# Designing a nanobody against a Pasteurellaceae YbjN domain-containing protein

The target is a YbjN domain-containing protein from Pasteurellaceae.

Target sequence: MSSSYEEVFDEFTDRQLVSILEEADYENVRIVKRGLIAFTRDGMNYLISNGYDDGSIEIFMAFSDIDISFKEMNEWNCEKRFVTVYKNDDGKVCLKMSLESGMTEAYLLKSINRFITVQKIFSLSRLGGLASLLKMFK

Starting nanobody, numbered sequentially rather than by an antibody scheme: EVQLVESGGGLVQPGRSLTLSCAASGFLFRLSIMGWYRQAPGKQRELVAAIFGDTIVYADSVKGRFTISRDNAKNSIYLQMNSLRPEDTALYYCAALDLDNDKRYWGQGTQVTVSS

A model of the two together, with the target as the first chain:
């Protein structure tokens, strides 16, 4: 009986990230600039930051219009795993997930899917999420 | 593999109450929007209520009379139907949307008949 071995990468090139995302059927995958890859899923825009110095990966998205207080963001960050909410320098509410180096392609894809699932959960927990709930369930 | 099993339907008089239950298995219940739909003869299927976490939506026609609730430990949702009217007569379906894979699942339905 042979065992399987998943290859662990200490880092990914930008081209590897594009290939991985395209093979997983993400849309509009492109290198925006060195170390920054964009993609879409279900009309939402996402970014991956590729950490050349340390092999880390960060996944981001920003909301164009969402109402949340700093107290509510702190409560989310205290209670929820995987995904952090914050306001960026432009005052936009953002979600971020950080991944340490040393992962398989399967783990990377699983983590990207988790980020998107948690983003959906975050969106549903806001007042605008009621409209999304109705739309998704019609 | 995936199962949604409704129970609690029946024949009741107007103004009475009934509780529907739906037991779920075979998917990530906590990561799913759960809900109740109904379909009366000759009508399109319509959303009655949906729940995810603390977020709940009701159809206008049932608001104030029906209450959806969720028990994650039992992988179940419930629909408490108070002040039932003849127009509530329908086949009631449990439904799930798994947010992790975007798959939608339906139960077989349970009949509620409200008549004198």
């Amino acid at each position: 009986m042979s065992s399987s071995y998943e290859e662990v990468f200490d880092e990914f090139t930008d081209r590897q990230l594009v290939s991985i995302l395209e093979e997983a059927d993400y849309e509009n995958v492109r290198i925006v600039k060195r170390g920054l890859i964009a993609f879409t899923r279900d009309g939402m825009n996402y970014l991956i930051s590729n950490g050349y110095d340390d092999g880390s990966i960060e996944i981001f998205m920003a909301f164009s219009d969402i109402d949340i207080s700093f107290k509510e963001m702190n409560e989310w960050n205290c209670e929820k795993r995987f995904v952090t909410v914050y306001k960026n320098d432009d005052g936009k509410v953002c979600l971020k997930m950080s991944l340490e180096s040393g992962m398989t392609e399967a783990y990377l894809l699983k983590s990207i899917n988790r980020f998107i699932t948690v983003q959906k959960i975050f969106s549903l927990s806001r007042l605008g999420g009621l409209a999304s709930l109705l739309k998704m369930f019609k | 593999e995936v199962q949604l099993v409704e129970s609690g339907g029946g024949l009741v008089q107007p103004g009475r109450s009934l509780t529907l239950s739906c037991a779920a298995s075979g998917f990530l219940f906590r990561l799913s929007i759960m809900g109740w739909y109904r379909q009366a003869p000759g009508k399109q299927r319509e959303l009655v209520a949906a729940i995810f976490g603390d977020t709940i939506v009701y159809a206008d026609s049932v608001k104030g009379r029906f209450t959806i609730s969720r028990d994650n430990a039992k992988n179940s949702i419930y629909l408490q139907m108070n002040s039932l009217r003849p127009e509530d007569t329908a086949l009631y379906y449990c439904a799930a949307l798994d947010l992790d894979n975007d798959k939608r699942y339906w139960g077989q339905g349970t009949q509620v008949t409200v008549s004198s």

All structures and binding changes here are computed predictions, and none has been checked by experiment.

## 1. T55S

In the binder's CDR2, T55 rests against target L130. What happens if it becomes serine?

The mutation is expected to reduce affinity, so threonine stays. The mutant cannot be placed reliably on the target, but the missing methyl group may cost some nonpolar contact.

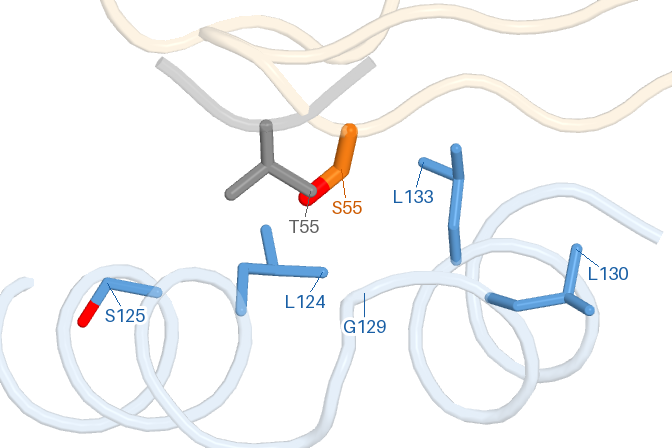
T55S near target L124, L130 and L133, with the old side chain gray, the new one orange and target residues blue. These views use one predicted model apiece and draw its polar contacts as dashes; the text follows the consensus of the predictions, so the two can differ.

## 2. D54K

Next door, binder D54 has no lasting contact with the target. What does reversing its charge do?

The calculation favors D54K, and it enters the parent sequence. The lysine has no steady partner either, so contacts do not explain the gain.

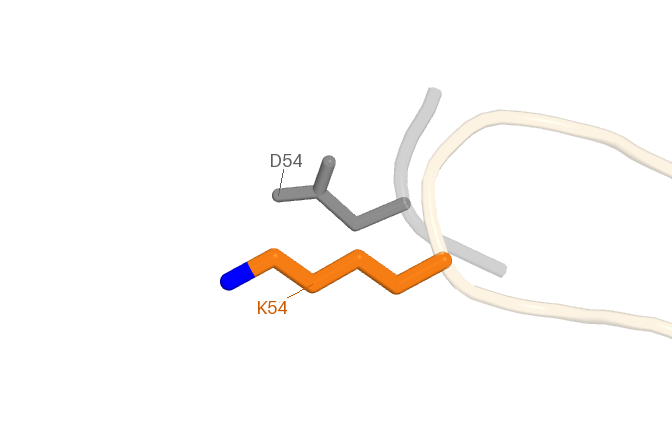
D54K, with no target residue close enough to draw.

## 3. G53D

Binder G53 also lacks a steady target contact. How does aspartate fare there?

This mutant is inferior by the score and is set aside. No dependable binding geometry emerges; perhaps the loop, as it currently sits, cannot accommodate a charged side chain.

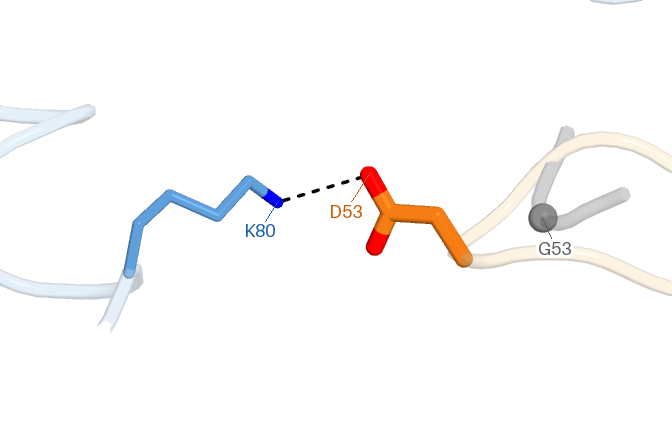
G53D beside target K80.

## 4. T55M and L99M

Binder T55 now hydrogen-bonds to the target's L124 backbone and touches G129, L130 and L133. In CDR3, L99 lies against target K120, while its backbone hydrogen-bonds to T117 and K120. What if both become methionine?

We expect a weaker binder, and the parent sequence stands. With the complex uncertain, neither mutation can be singled out.

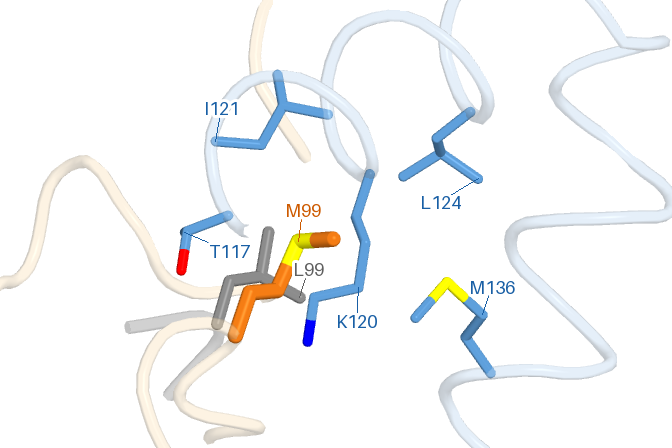
L99M among target T117, K120, I121 and L124.

## 5. G35P and L97I

Binder G35 grazes target F137, and binder L97 contacts target M136 and F137. What do proline and isoleucine do in their places?

The pair is disfavored by the calculation and dropped. Its position on the target is unresolved, though proline's rigidity or isoleucine's branching could disturb the local structure.

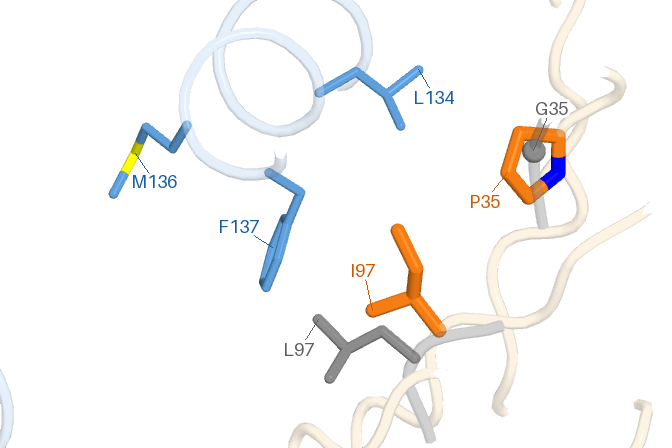
G35P and L97I near target L134, M136 and F137.

## 6. L99S

Binder L99 meets target K120 through its side chain, and T117 and K120 through its backbone. How does serine compare?

It is expected to reduce affinity sharply, so leucine remains. The model finds no trustworthy arrangement. Since serine has the same backbone groups, leucine's nonpolar bulk probably matters.

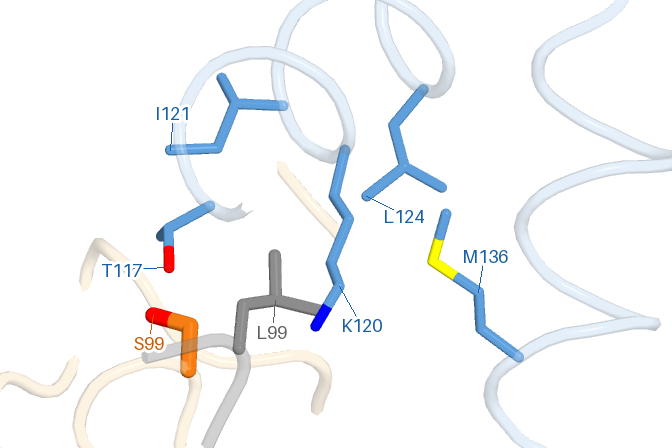
L99S laid onto the parent sequence's pose, near target T117, K120 and L124.

## 7. L31Y, F52V, T55V and D100S

Binder L31 brushes target I121, and binder F52 contacts target I121 and L124. The binder's T55 engages target L124, G129, L130 and L133, while its D100 hydrogen-bonds to target N113 and T117. What if all four change?

The mutant is far superior by the score and becomes the parent sequence. The nanobody shifts: its Y31 lies across target R114, T117 and V118, its V52 meets I121 and L130, and its V55 meets S125. Binder S100 still touches target T117 and keeps the backbone bond to N113.

Elsewhere, binder I33 trades target L124, M136 and F137 for L130, binder L47 reaches target L134, and binder R30 approaches the similarly charged target R81. A broad ring and a slimmer CDR2 may seat the nanobody better on the helices, but the credit belongs to the group.

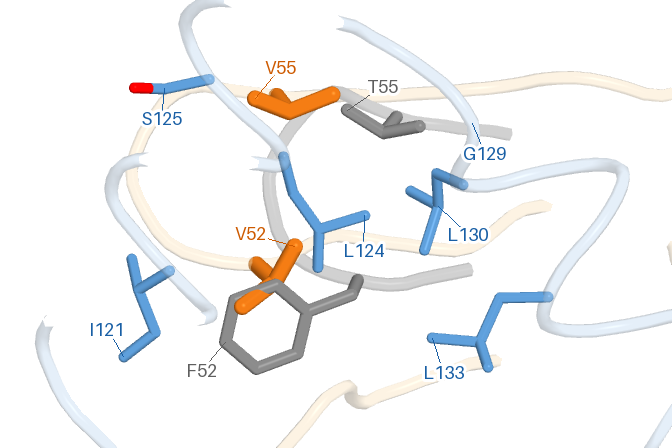
F52V and T55V near target I121, L124, S125 and L130.

## 8. L97F

Binder L97 now touches target L133 and F137. How does an aromatic ring fare here?

A weaker binder is expected, and leucine is retained. Binder F97 contacts only target F137, suggesting that the rigid ring fits this space less well.

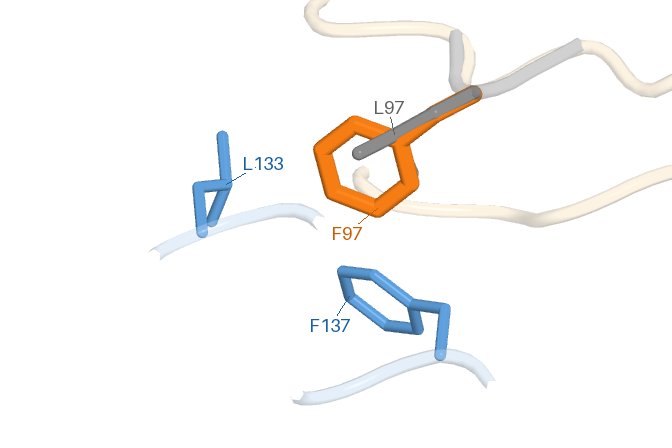
L97F with target L133 and F137.

## 9. G53D

In the current parent sequence, binder G53 lightly touches target K80. What does aspartate do in this setting?

This time it is expected to enhance affinity, and it is kept. Binder D53 forms a salt bridge with target K80 and contacts I121, although the target's acidic E79 is close. Binder V52 loses target I121, binder L97 loses target L133, and binder R30 is no longer near target R81. The earlier shift probably brought the lysine within useful reach, which would explain how one mutation gives opposite results.

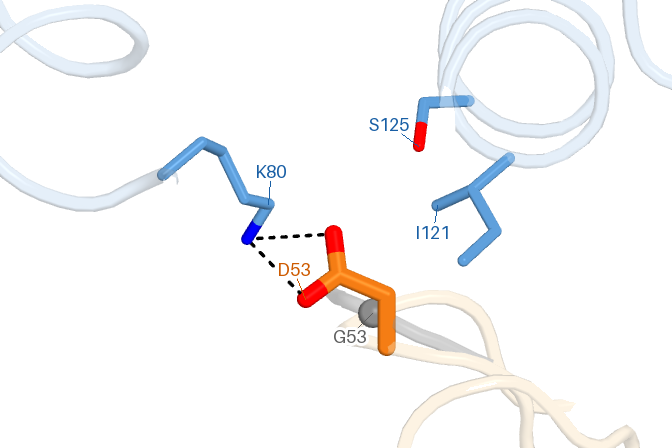
G53D with target K80, I121 and S125.

## 10. D102Q

Binder D102 forms a salt bridge with target K120 but sits near the target's negative D42. Which way does a neutral glutamine tip the balance?

The calculation disfavors it, so aspartate stays. Binder Q102 only skims target K120 and F137, and binder L99 loses both its packing and its backbone bond to K120. The salt bridge seems to hold that lysine in place, outweighing any repulsion.

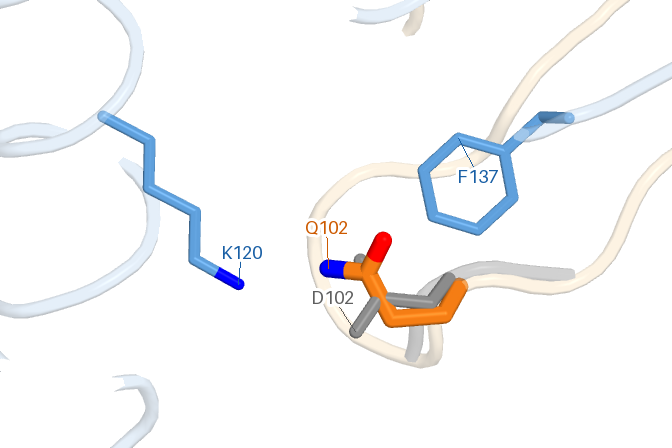
D102Q with target K120 and F137.

## 11. A50W and L97I

Binder A50 makes marginal contact with target L130 and L134, and binder L97 rests on target F137. What follows from tryptophan and isoleucine?

Predicted affinity falls steeply, and neither is adopted. Both new residues contact target F137. Binder I33 and V52 lose target L130, and I33 also loses L134, while new contacts form with target L124, L133 and M136. Tryptophan may wedge the binder off those two leucines, though its effect is not isolated.

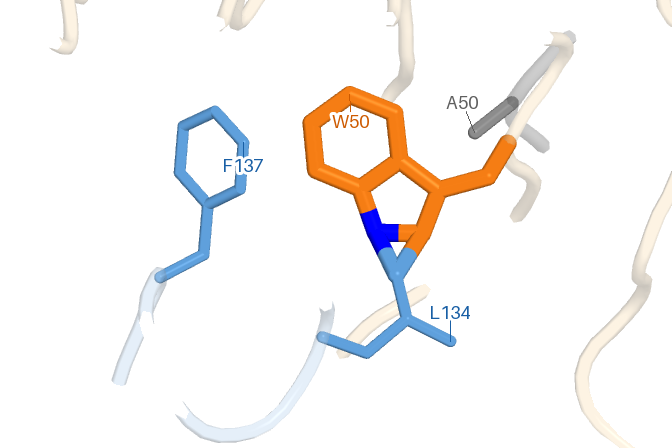
A50W with target L134 and F137.

## 12. K103R

Binder K103 has no regular partner on the target. Does arginine change anything?

The score is about level, and the parent sequence keeps lysine. Arginine finds no partner either, as fits a charge-preserving swap outside the interface.

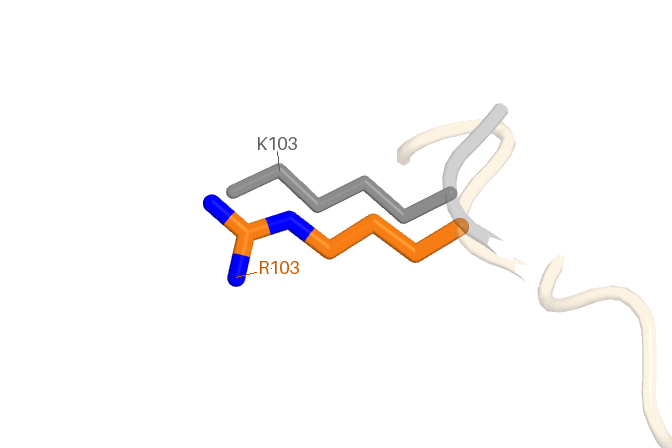
K103R, with no target residue near enough to show.

## 13. S100T

The backbone of binder S100 hydrogen-bonds to target N113. What does threonine's extra methyl group do?

Affinity is expected to stay much the same, so serine remains. Binder T100 keeps the bond and contacts target T117, and binder L97 regains target L133. These added contacts apparently bring little net benefit.

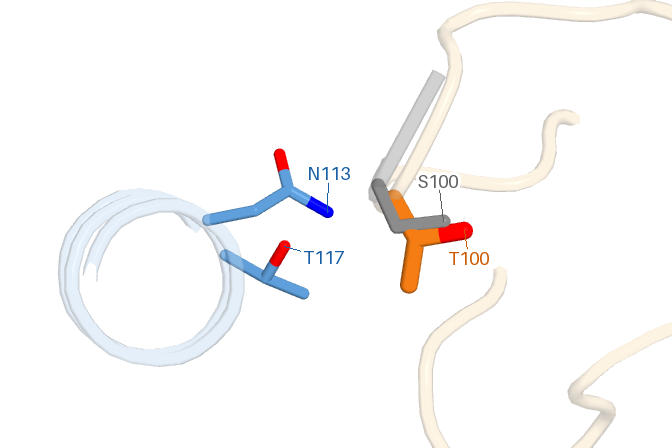
S100T with target N113 and T117.

## 14. L99Q

Binder L99 still holds target K120 through packing and a backbone hydrogen bond. How does glutamine, similar in size but polar, compare?

It is strongly disfavored by the calculation and discarded. No reliable complex is obtained, but together with serine, it suggests that this position needs a hydrophobic side chain.

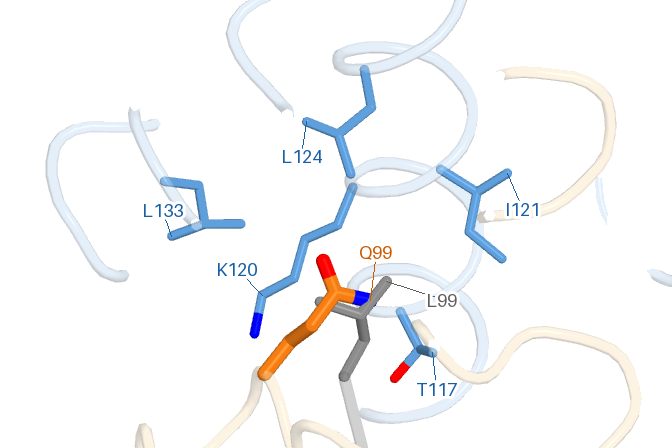
L99Q laid onto the parent sequence's pose, near target K120, I121 and L124.

## 15. L28E and R30S

In CDR1, binder L28 has no persistent contact, and binder R30 just reaches target I121. What do glutamate and serine bring?

We expect a stronger binder, and both mutations are carried forward. Binder E28 forms a salt bridge with target R114, while binder S30 still only grazes I121. Binder D53 also no longer sits close to target E79. The new ion pair is a plausible cause, although neither mutation is tested alone.

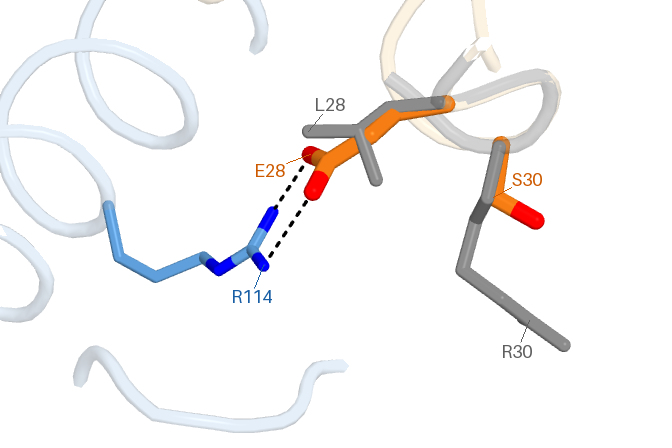
L28E and R30S with target R114.

## 16. Y31W, L99Y, S100T and R104V

Binder Y31 covers target R114, T117, V118 and I121. In CDR3, L99 holds target K120, S100 meets target N113 and T117, and R104 leans on target F137. What happens when these four change together?

The mutant is far inferior by the score and is rejected. Its contacts cannot be assigned with confidence. S100T alone was about neutral, so suspicion falls on the larger rings or the lost arginine.

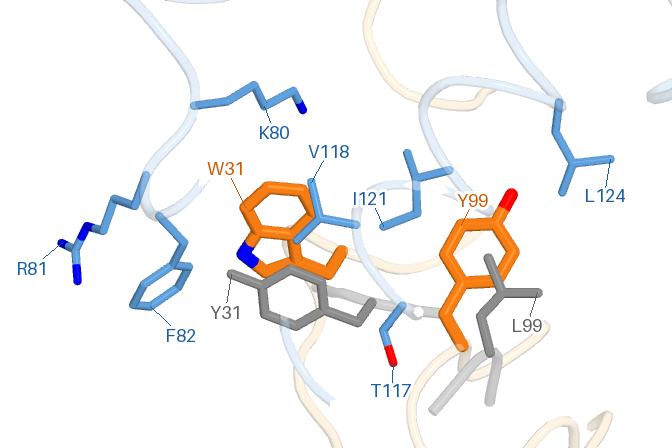
Y31W and L99Y near target F82, T117, V118, I121 and L124.

## What the target wants

The best design carries L28E, R30S, L31Y, F52V, G53D, D54K, T55V and D100S. It is expected to be a far stronger binder than the start, and its interface is modelled with confidence.

Final sequence: EVQLVESGGGLVQPGRSLTLSCAASGFEFSYSIMGWYRQAPGKQRELVAAIVDKVIVYADSVKGRFTISRDNAKNSIYLQMNSLRPEDTALYYCAALDLSNDKRYWGQGTQVTVSS

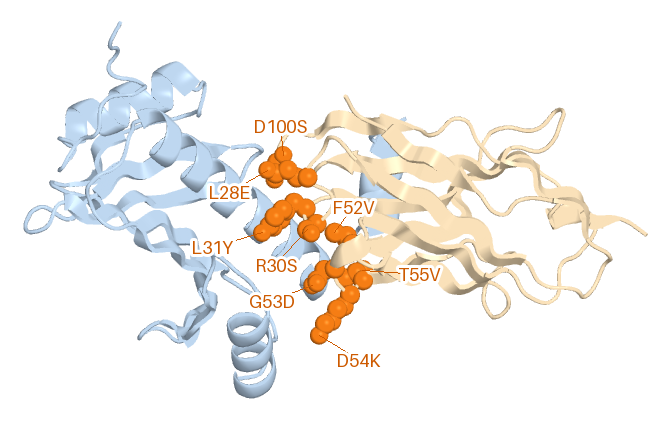
The final complex, with the target pale blue, the binder pale orange and side chains that differ from the start as orange spheres.

The predictions favor compact nonpolar side chains against target L124, L130 and L134, supplied by binder I33, L47, V52 and V57. Binder Y31 covers the target helix from R114 to I121. Leucine is the preferred residue among those tried at binder positions 97 and 99, against target F137 and K120 respectively. At binder position 100, serine and threonine serve about equally, each bonding to target N113 through the backbone.

Around this core, the predictions favor complementary charges: binder E28, D53, K54 and D102 pair with target R114, K80, E79 and K120, in that order. D53 is favored only in the shifted arrangement.

The calculations argue against a polar residue at binder position 99, phenylalanine at 97 and a neutral glutamine at 102. They also disfavor the combinations that put proline at 35 or larger rings at 31, 50 and 99, although the blame there cannot be pinned on one residue.